# Mutating a minibinder against a C_GCAxxG_C_C family protein

The surface the binder covers is built from short stretches of helix and glycine-rich loops, where methionines and a leucine lie among charged side chains. It belongs to a C_GCAxxG_C_C family protein from Bacillota, and the sequence shown may be one domain of it.

Target sequence: MNRDQKAIRYKQSGCNCCQAVLCAFADQLDIDETILKQLGAAFGMGMGGMEGNCGALIAAQMILGMKEYQGYPINAQSREILEAFKDACGAITCKDLKGLETGEMLCSCNDCIRQAVALVDGQDD

The starting design is a helical minibinder of 64 residues: NNMTFEEFLEYMKPLHQEALEKFKKGEDITESRKELDIHITKAEQMDTVESYRLVHHLIKEFFQ

All structures and binding effects described here, however plausible, are computed rather than measured. Each candidate carries mutations in the binder and is made from and compared with the incumbent, the best design so far.

## E to V at position 31, S to T at 32 and E to S at 44

Status of this triple mutation: predicted affinity is greatly improved over the starting design, which cannot be placed reliably on the target. Binder S44, in helix 2, hydrogen-bonds to target K11 through both backbone and side chain, while binder loop residues V31 and T32 make no lasting contact. Serine may fit beside the lysine better than the longer glutamate, but its share of the gain is not isolated. All three mutations are carried forward.

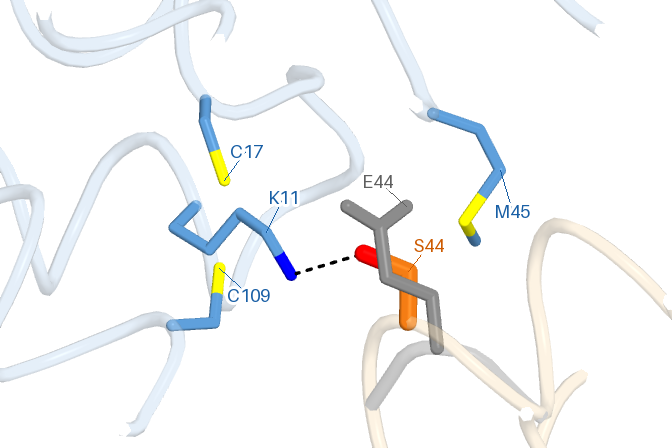
E to S at position 44 near target K11 and M45, with the old side chain gray, the new one orange and target residues blue. In every panel, a dashed line is a polar contact in that particular model; the text goes by what most predictions agree on, which may be fewer bonds.

## D to L at position 47, T to I at 48 and H to Y at 56

The expected effect on affinity is strongly detrimental, and the candidate has no dependable placement. In the incumbent, binder loop residue D47 forms a salt bridge with target K98 and a hydrogen bond to the backbone of target C109, neither of which a leucine side chain can supply. Binder T48 only grazes target M105, and binder H56 rests on target M50 and L100. Losing the aspartate is a plausible cause, though any of the three could contribute.

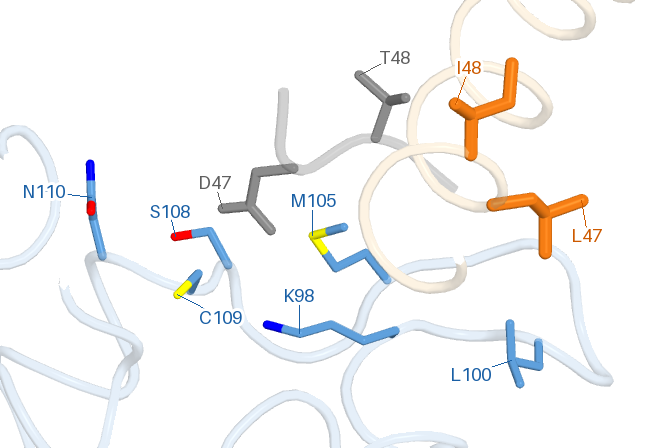
D to L at position 47 and T to I at 48, laid onto the earlier pose near target K98, M105 and C109.

## S to Q at position 44

When S to Q is introduced, the modelled complex is weaker. Glutamine keeps the backbone hydrogen bond to target K11 and touches target M45, but the serine's side-chain bond is lost. Binder Q45 shifts its hydrogen bond from the backbone of target K11 to that of Q12, and binder F5 leaves target S13 and G14. The longer side chain seems to disturb this edge of the interface.

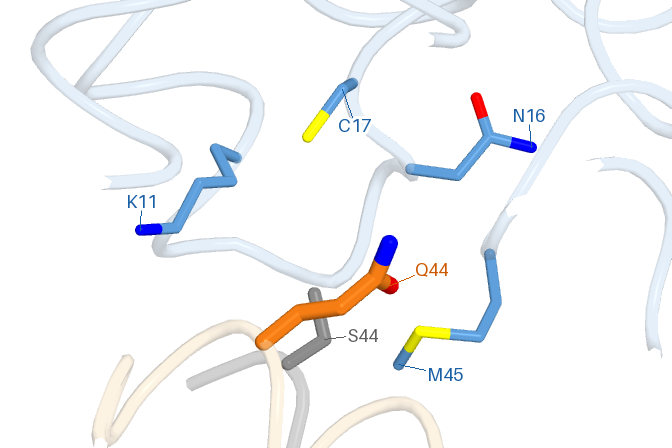
S to Q at position 44, with target K11, N16, C17 and M45.

## F to M at position 5, D to Y at 47 and R to Q at 53

Status of these mutations: computed affinity is greatly diminished, with no reliable arrangement of the two chains. Three contacting residues change together. Binder F5, in helix 1, lies against target Q12, S13 and G14; binder D47 pairs with target K98; and binder R53, in helix 3, hydrogen-bonds to the backbone of target L100. A ring and two charges are given up, and their costs cannot be separated.

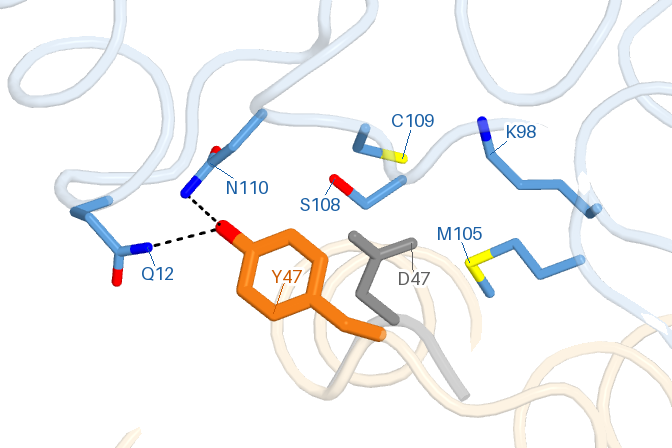
D to Y at position 47, with target K98, M105, S108 and C109.

## I to D at position 38 and Y to H at 52

The predicted effect on affinity is beneficial, and this candidate becomes the incumbent. Position 38, in helix 2, has no stable contact before or after. Binder H52, in helix 3, keeps the tyrosine's contacts with target M45, M50 and K98 but releases M105. Binder D47 moves from target S108 to M105, and binder S44 reaches target M45. The smaller ring may let its neighbours settle closer, although an indirect effect of binder D38 is also possible.

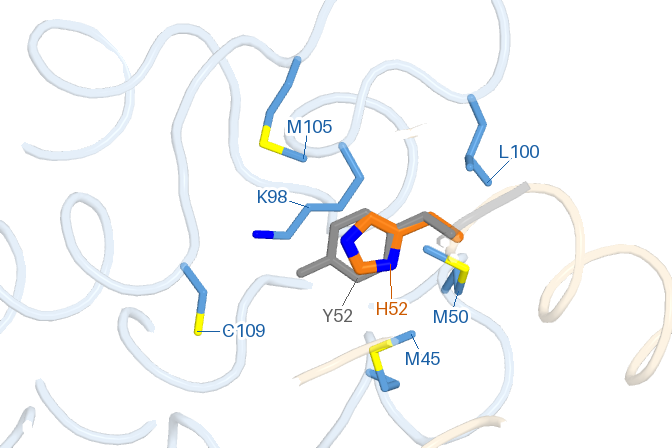
Y to H at position 52, with target M45, M50, K98 and M105.

## T to S at position 48, H to Y at 52 and R to K at 53

With these mutations introduced, the complex is predicted to be much weaker, and its geometry becomes uncertain. Tyrosine at 52 was compatible with an earlier incumbent, so it is unlikely to explain everything. Lysine keeps the charge of binder R53 but lacks its reach and guanidinium group, which may matter for bonding to the backbone of target L100. Binder T48 had only a marginal contact with target M105.

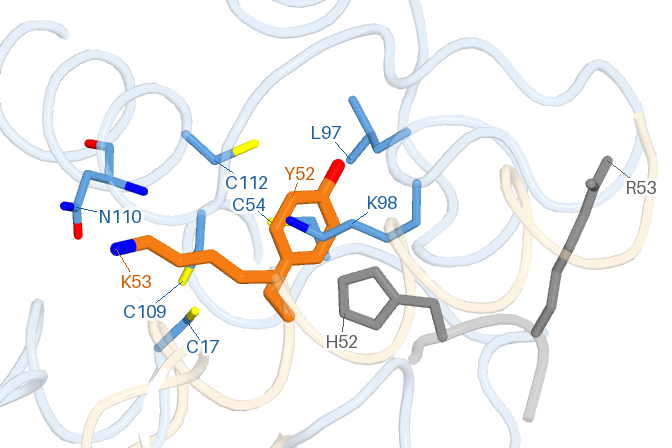
H to Y at position 52 and R to K at 53, laid onto the earlier pose near target L97, K98 and C109.

## F to Y at position 5 and V to Y at 49

Status of the two tyrosines: predicted affinity falls far below the incumbent's. Binder Y5 touches the same target residues as the phenylalanine. Binder V49, in helix 3, sits against target G103 and M105, whereas Y49 meets only G103. Binder D47 shifts toward target S108 and N110, losing M105 and the salt bridge to K98. Bulk at 49 may displace the nearby binder loop, though this mutation is not tested alone.

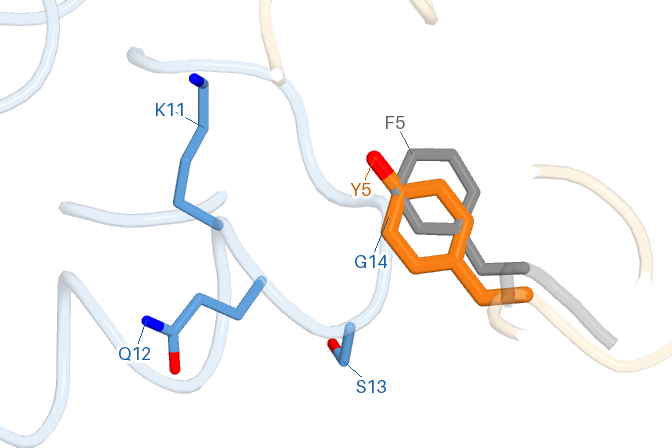
F to Y at position 5, with target K11, Q12, S13 and G14.

## F to L at position 5 and V to L at 49

The computed effect on affinity is strongly detrimental, leaving no trustworthy model of the complex. Both positions stay hydrophobic, which suggests that shape matters. Leucine lacks the flat ring that binder F5 lays over target Q12 to G14, and it extends further than binder V49 toward target G103 and M105.

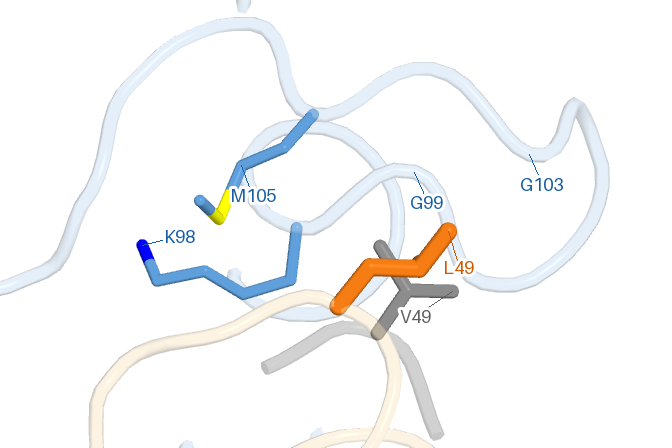
V to L at position 49, with target K98, G99, G103 and M105.

## D to K at position 28

When D to K is introduced, the predicted complex is much weaker and can no longer be placed with confidence. Binder D28 lies in a loop with no persistent target contact, so the contacts do not explain the result. Reversing its charge might affect the binder's own fold.

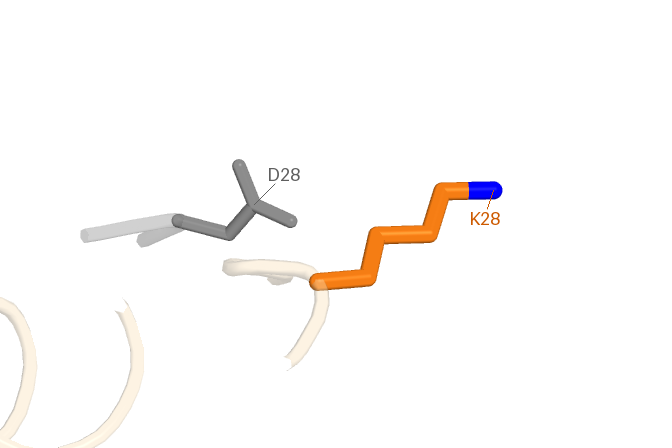
D to K at position 28, laid onto the earlier pose, with no target residue close enough to draw.

## Q to Y at position 45 and R to F at 53

Status of this pair: modelled affinity is greatly diminished. Binder Q45, in helix 2, hydrogen-bonds to the backbone of target K11, which tyrosine merely brushes. Binder F53 still leans on target L100 but cannot make the arginine's bond to its backbone. Aromatic bulk appears to be a poor substitute for polar groups at one or both sites.

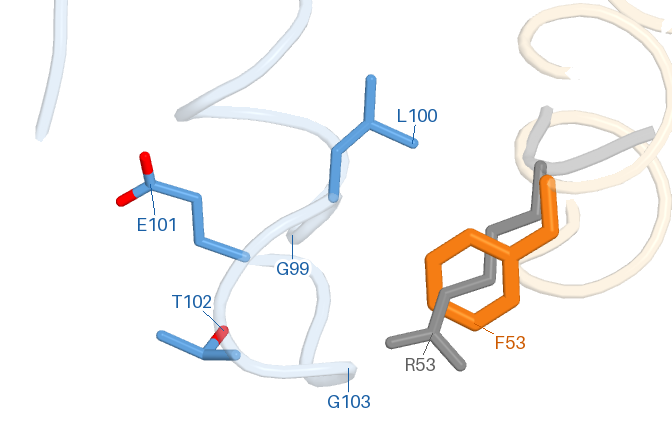
R to F at position 53, with target G99, L100 and E101.

## I to V at position 40

No appreciable effect on affinity is expected from I to V, and the incumbent stays. Both side chains touch target M45 from helix 2, so isoleucine's extra carbon seems dispensable.

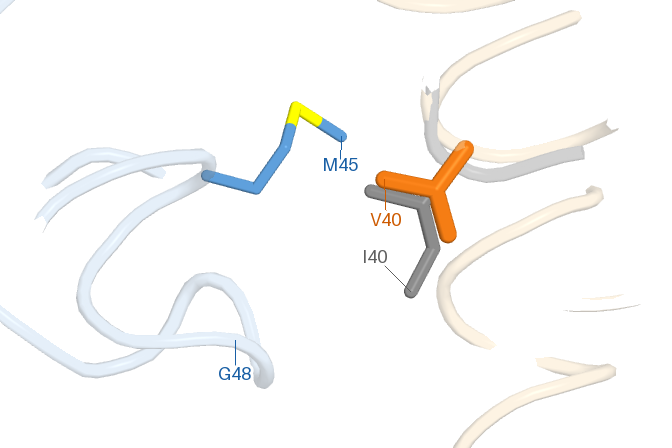
I to V at position 40, with target M45 and G48.

## H to V at position 56

When H to V is introduced, the modelled complex is much weaker. Valine keeps the histidine's contact with target L100 and adds M50, but binder V49 loses target M105 and binder I59 loses target G49. A short, branched residue may seat helix 3 less well than a ring, and valine is itself a poor helix former.

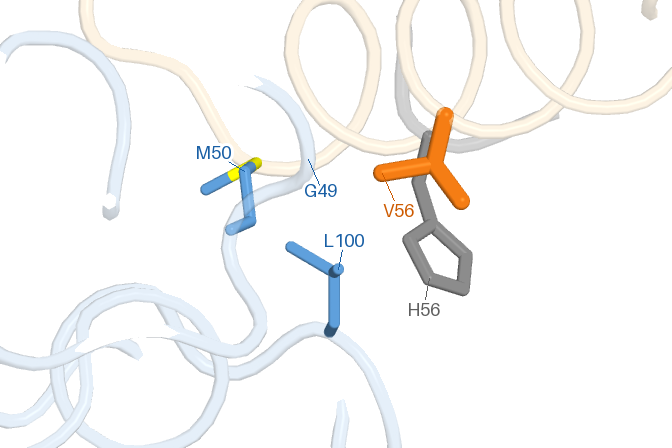
H to V at position 56, with target G49, M50 and L100.

## S to V at position 44, H to Y at 52 and I to S at 59

Status of these mutations: predicted affinity is diminished versus the incumbent. Binder V44 keeps target M45 but loses the hydrogen bonds to target K11. Binder S59 only skims target G48, where isoleucine rested on G49. Binder Y52 regains target M105, binder R53 bonds to the backbone of target E101, and binder V55 reaches target M45, but these additions apparently do not compensate.

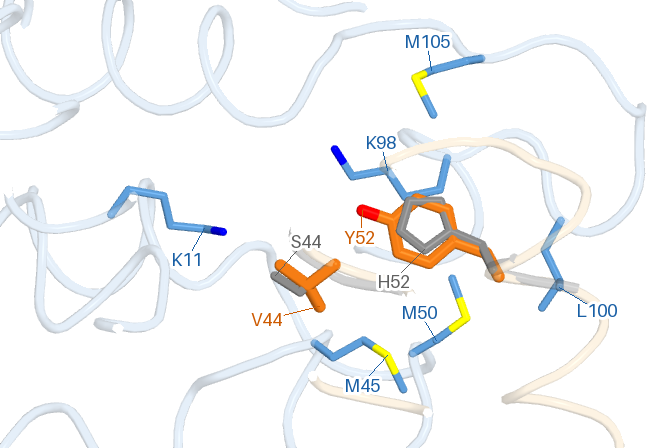
H to Y at position 52 and S to V at 44, with target K11, M45, M50 and M105.

## H to Y at position 56

The predicted effect of H to Y on affinity is beneficial, and the candidate becomes the incumbent. Where histidine touched only target L100, tyrosine spans target M50, E51 and L100 and hydrogen-bonds to E51. Its ring suits the hydrophobic pair, and its hydroxyl suits the adjacent carboxylate. The earlier loss with this same mutation therefore probably arose from its companions at 47 and 48.

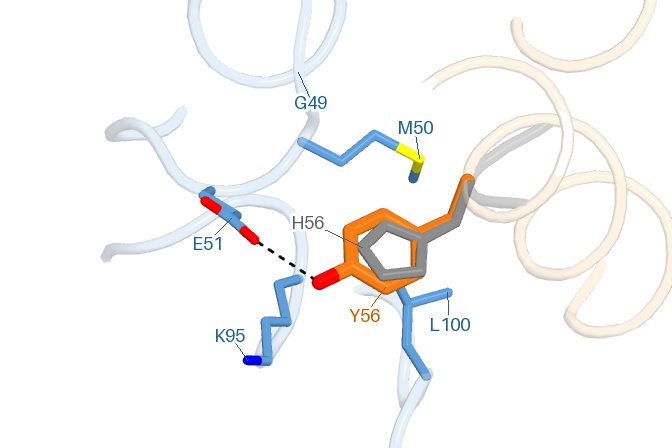
H to Y at position 56, with target M50, E51 and L100.

## V to F at position 49, Y to I at 56 and K to Q at 60

With these mutations introduced, the computed complex is much weaker. Binder I56 keeps target M50 and L100 but loses E51, and binder Q60 gives up the lysine's salt bridge to that same glutamate. Binder F49 trades target M105 for G99 and L100, while binder D47 loses target M105 and binder I59 loses target G49. Abandoning target E51 and crowding position 49 are both plausible causes.

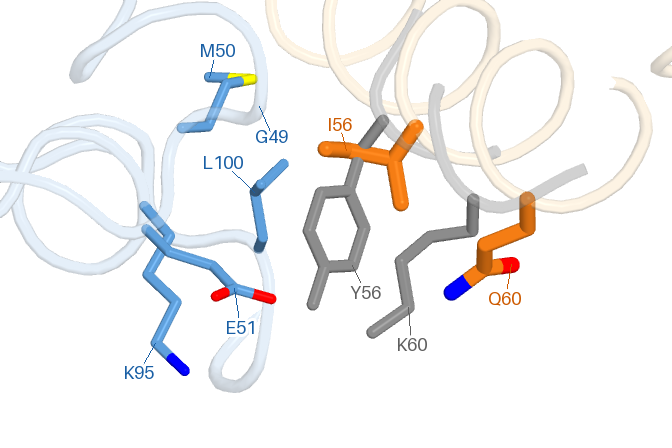
Y to I at position 56 and K to Q at 60, with target M50, E51 and L100.

## H to D at position 52 and R to L at 53

Status of this pair: expected affinity is greatly diminished. Binder D52 keeps target M50 and K98 and adds a salt bridge to K98, and binder I59 gains target M50. However, binder L53 cannot bond to the backbone of target L100, and binder D47 loses target M105. The missing bond, or the cost of burying a carboxylate beside methionine, may outweigh the new ion pair.

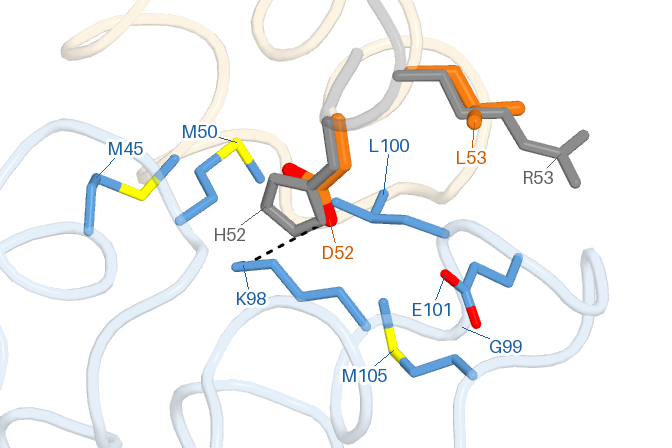
H to D at position 52 and R to L at 53, with target M50, K98 and L100.

## D to N at position 47 and H to E at 52

The predicted effect on affinity is strongly detrimental, with no well-defined complex. Asparagine resembles binder D47 in shape but lacks the charge that pairs with target K98. Glutamate, replacing the ring that lay against target M50 and K98, apparently cannot take over that role and may carry its own cost.

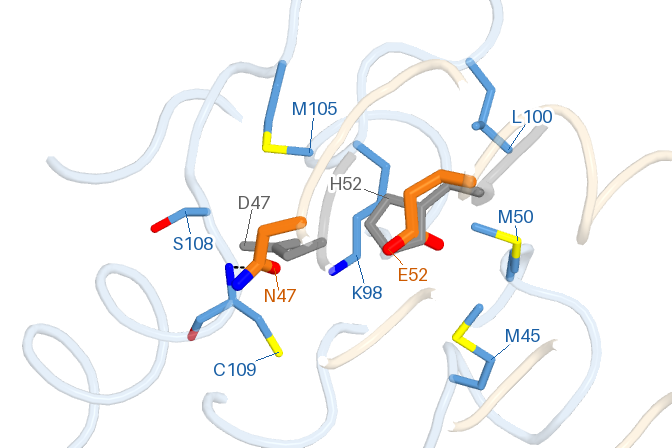
H to E at position 52 and D to N at 47, with target M50, K98 and C109.

## D to E at position 47 and I to L at 59

When these two mutations are introduced, the modelled complex is much weaker. Binder E47 retains the hydrogen bond to the backbone of target C109 but moves toward S108, losing M105 and the salt bridge with K98. Binder L59 keeps target G49 and adds M50. Although the two are not separated, the contacts suggest that the acid's length matters as well as its charge.

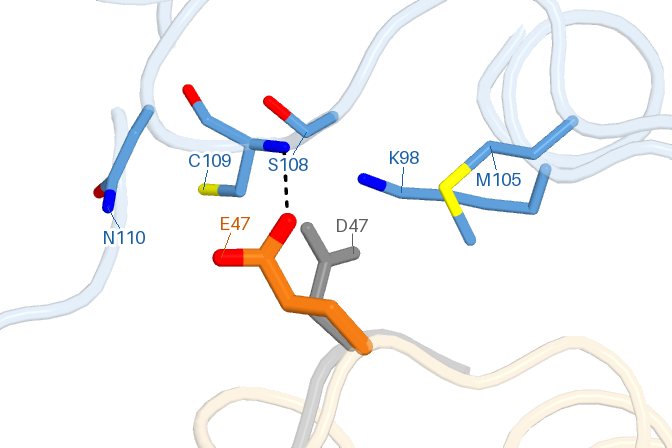
D to E at position 47, with target K98, M105, S108 and C109.

## I to T at position 40

Status of I to T: predicted affinity is essentially retained, and the incumbent stays. Threonine touches target M45 as isoleucine and valine do, so this position appears to accept a small polar group.

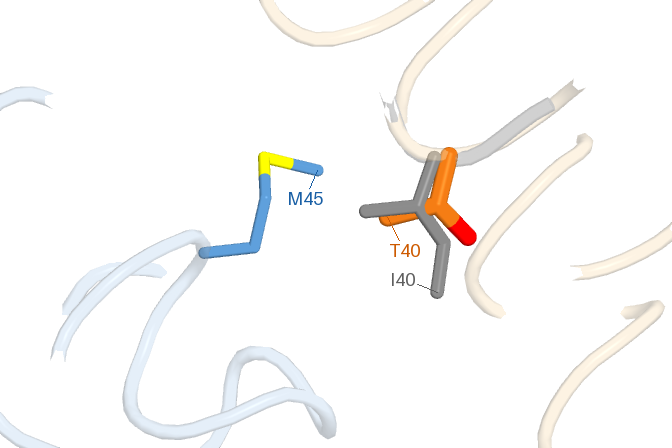
I to T at position 40, with target M45.

## What the target wants from a binder

The best design is the candidate that introduced H to Y at position 56 alone. It also carries V31, T32, D38, S44 and H52, has a confidently modelled interface, and is predicted to bind far better than the starting design.

Final sequence: NNMTFEEFLEYMKPLHQEALEKFKKGEDITVTRKELDDHITKASQMDTVESHRLVYHLIKEFFQ

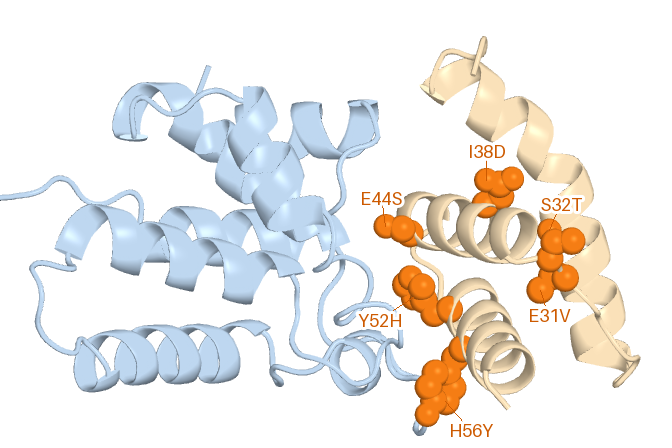
The whole final complex, with the target pale blue, the binder pale orange and side chains that differ from the start as orange spheres.

The predictions favor a binder that covers the target's methionines and L100 while supplying well-placed polar partners around them. The best-isolated evidence supports serine at binder position 44, bonding to target K11, and tyrosine at 56, lying across target M50 and L100 and bonding to E51.

Combined mutations suggest, less directly, keeping aspartate at binder position 47 for target K98 and C109, arginine at 53 for the L100 backbone, glutamine at 45 for the K11 backbone and lysine at 60 for E51. They also favor a compact valine at 49 against target G103 and M105, histidine at 52 against M50 and K98, phenylalanine at 5 over Q12 to G14, and isoleucine at 59 beside G49. Position 40 is permissive, accepting isoleucine, valine or threonine.

The predictions argue against larger residues at binder positions 44 and 49, acids at 52, short branched residues at 56 and replacements at 47 or 53, even conservative ones. Lysine at 28 is also disfavored, although that position lies away from the interface.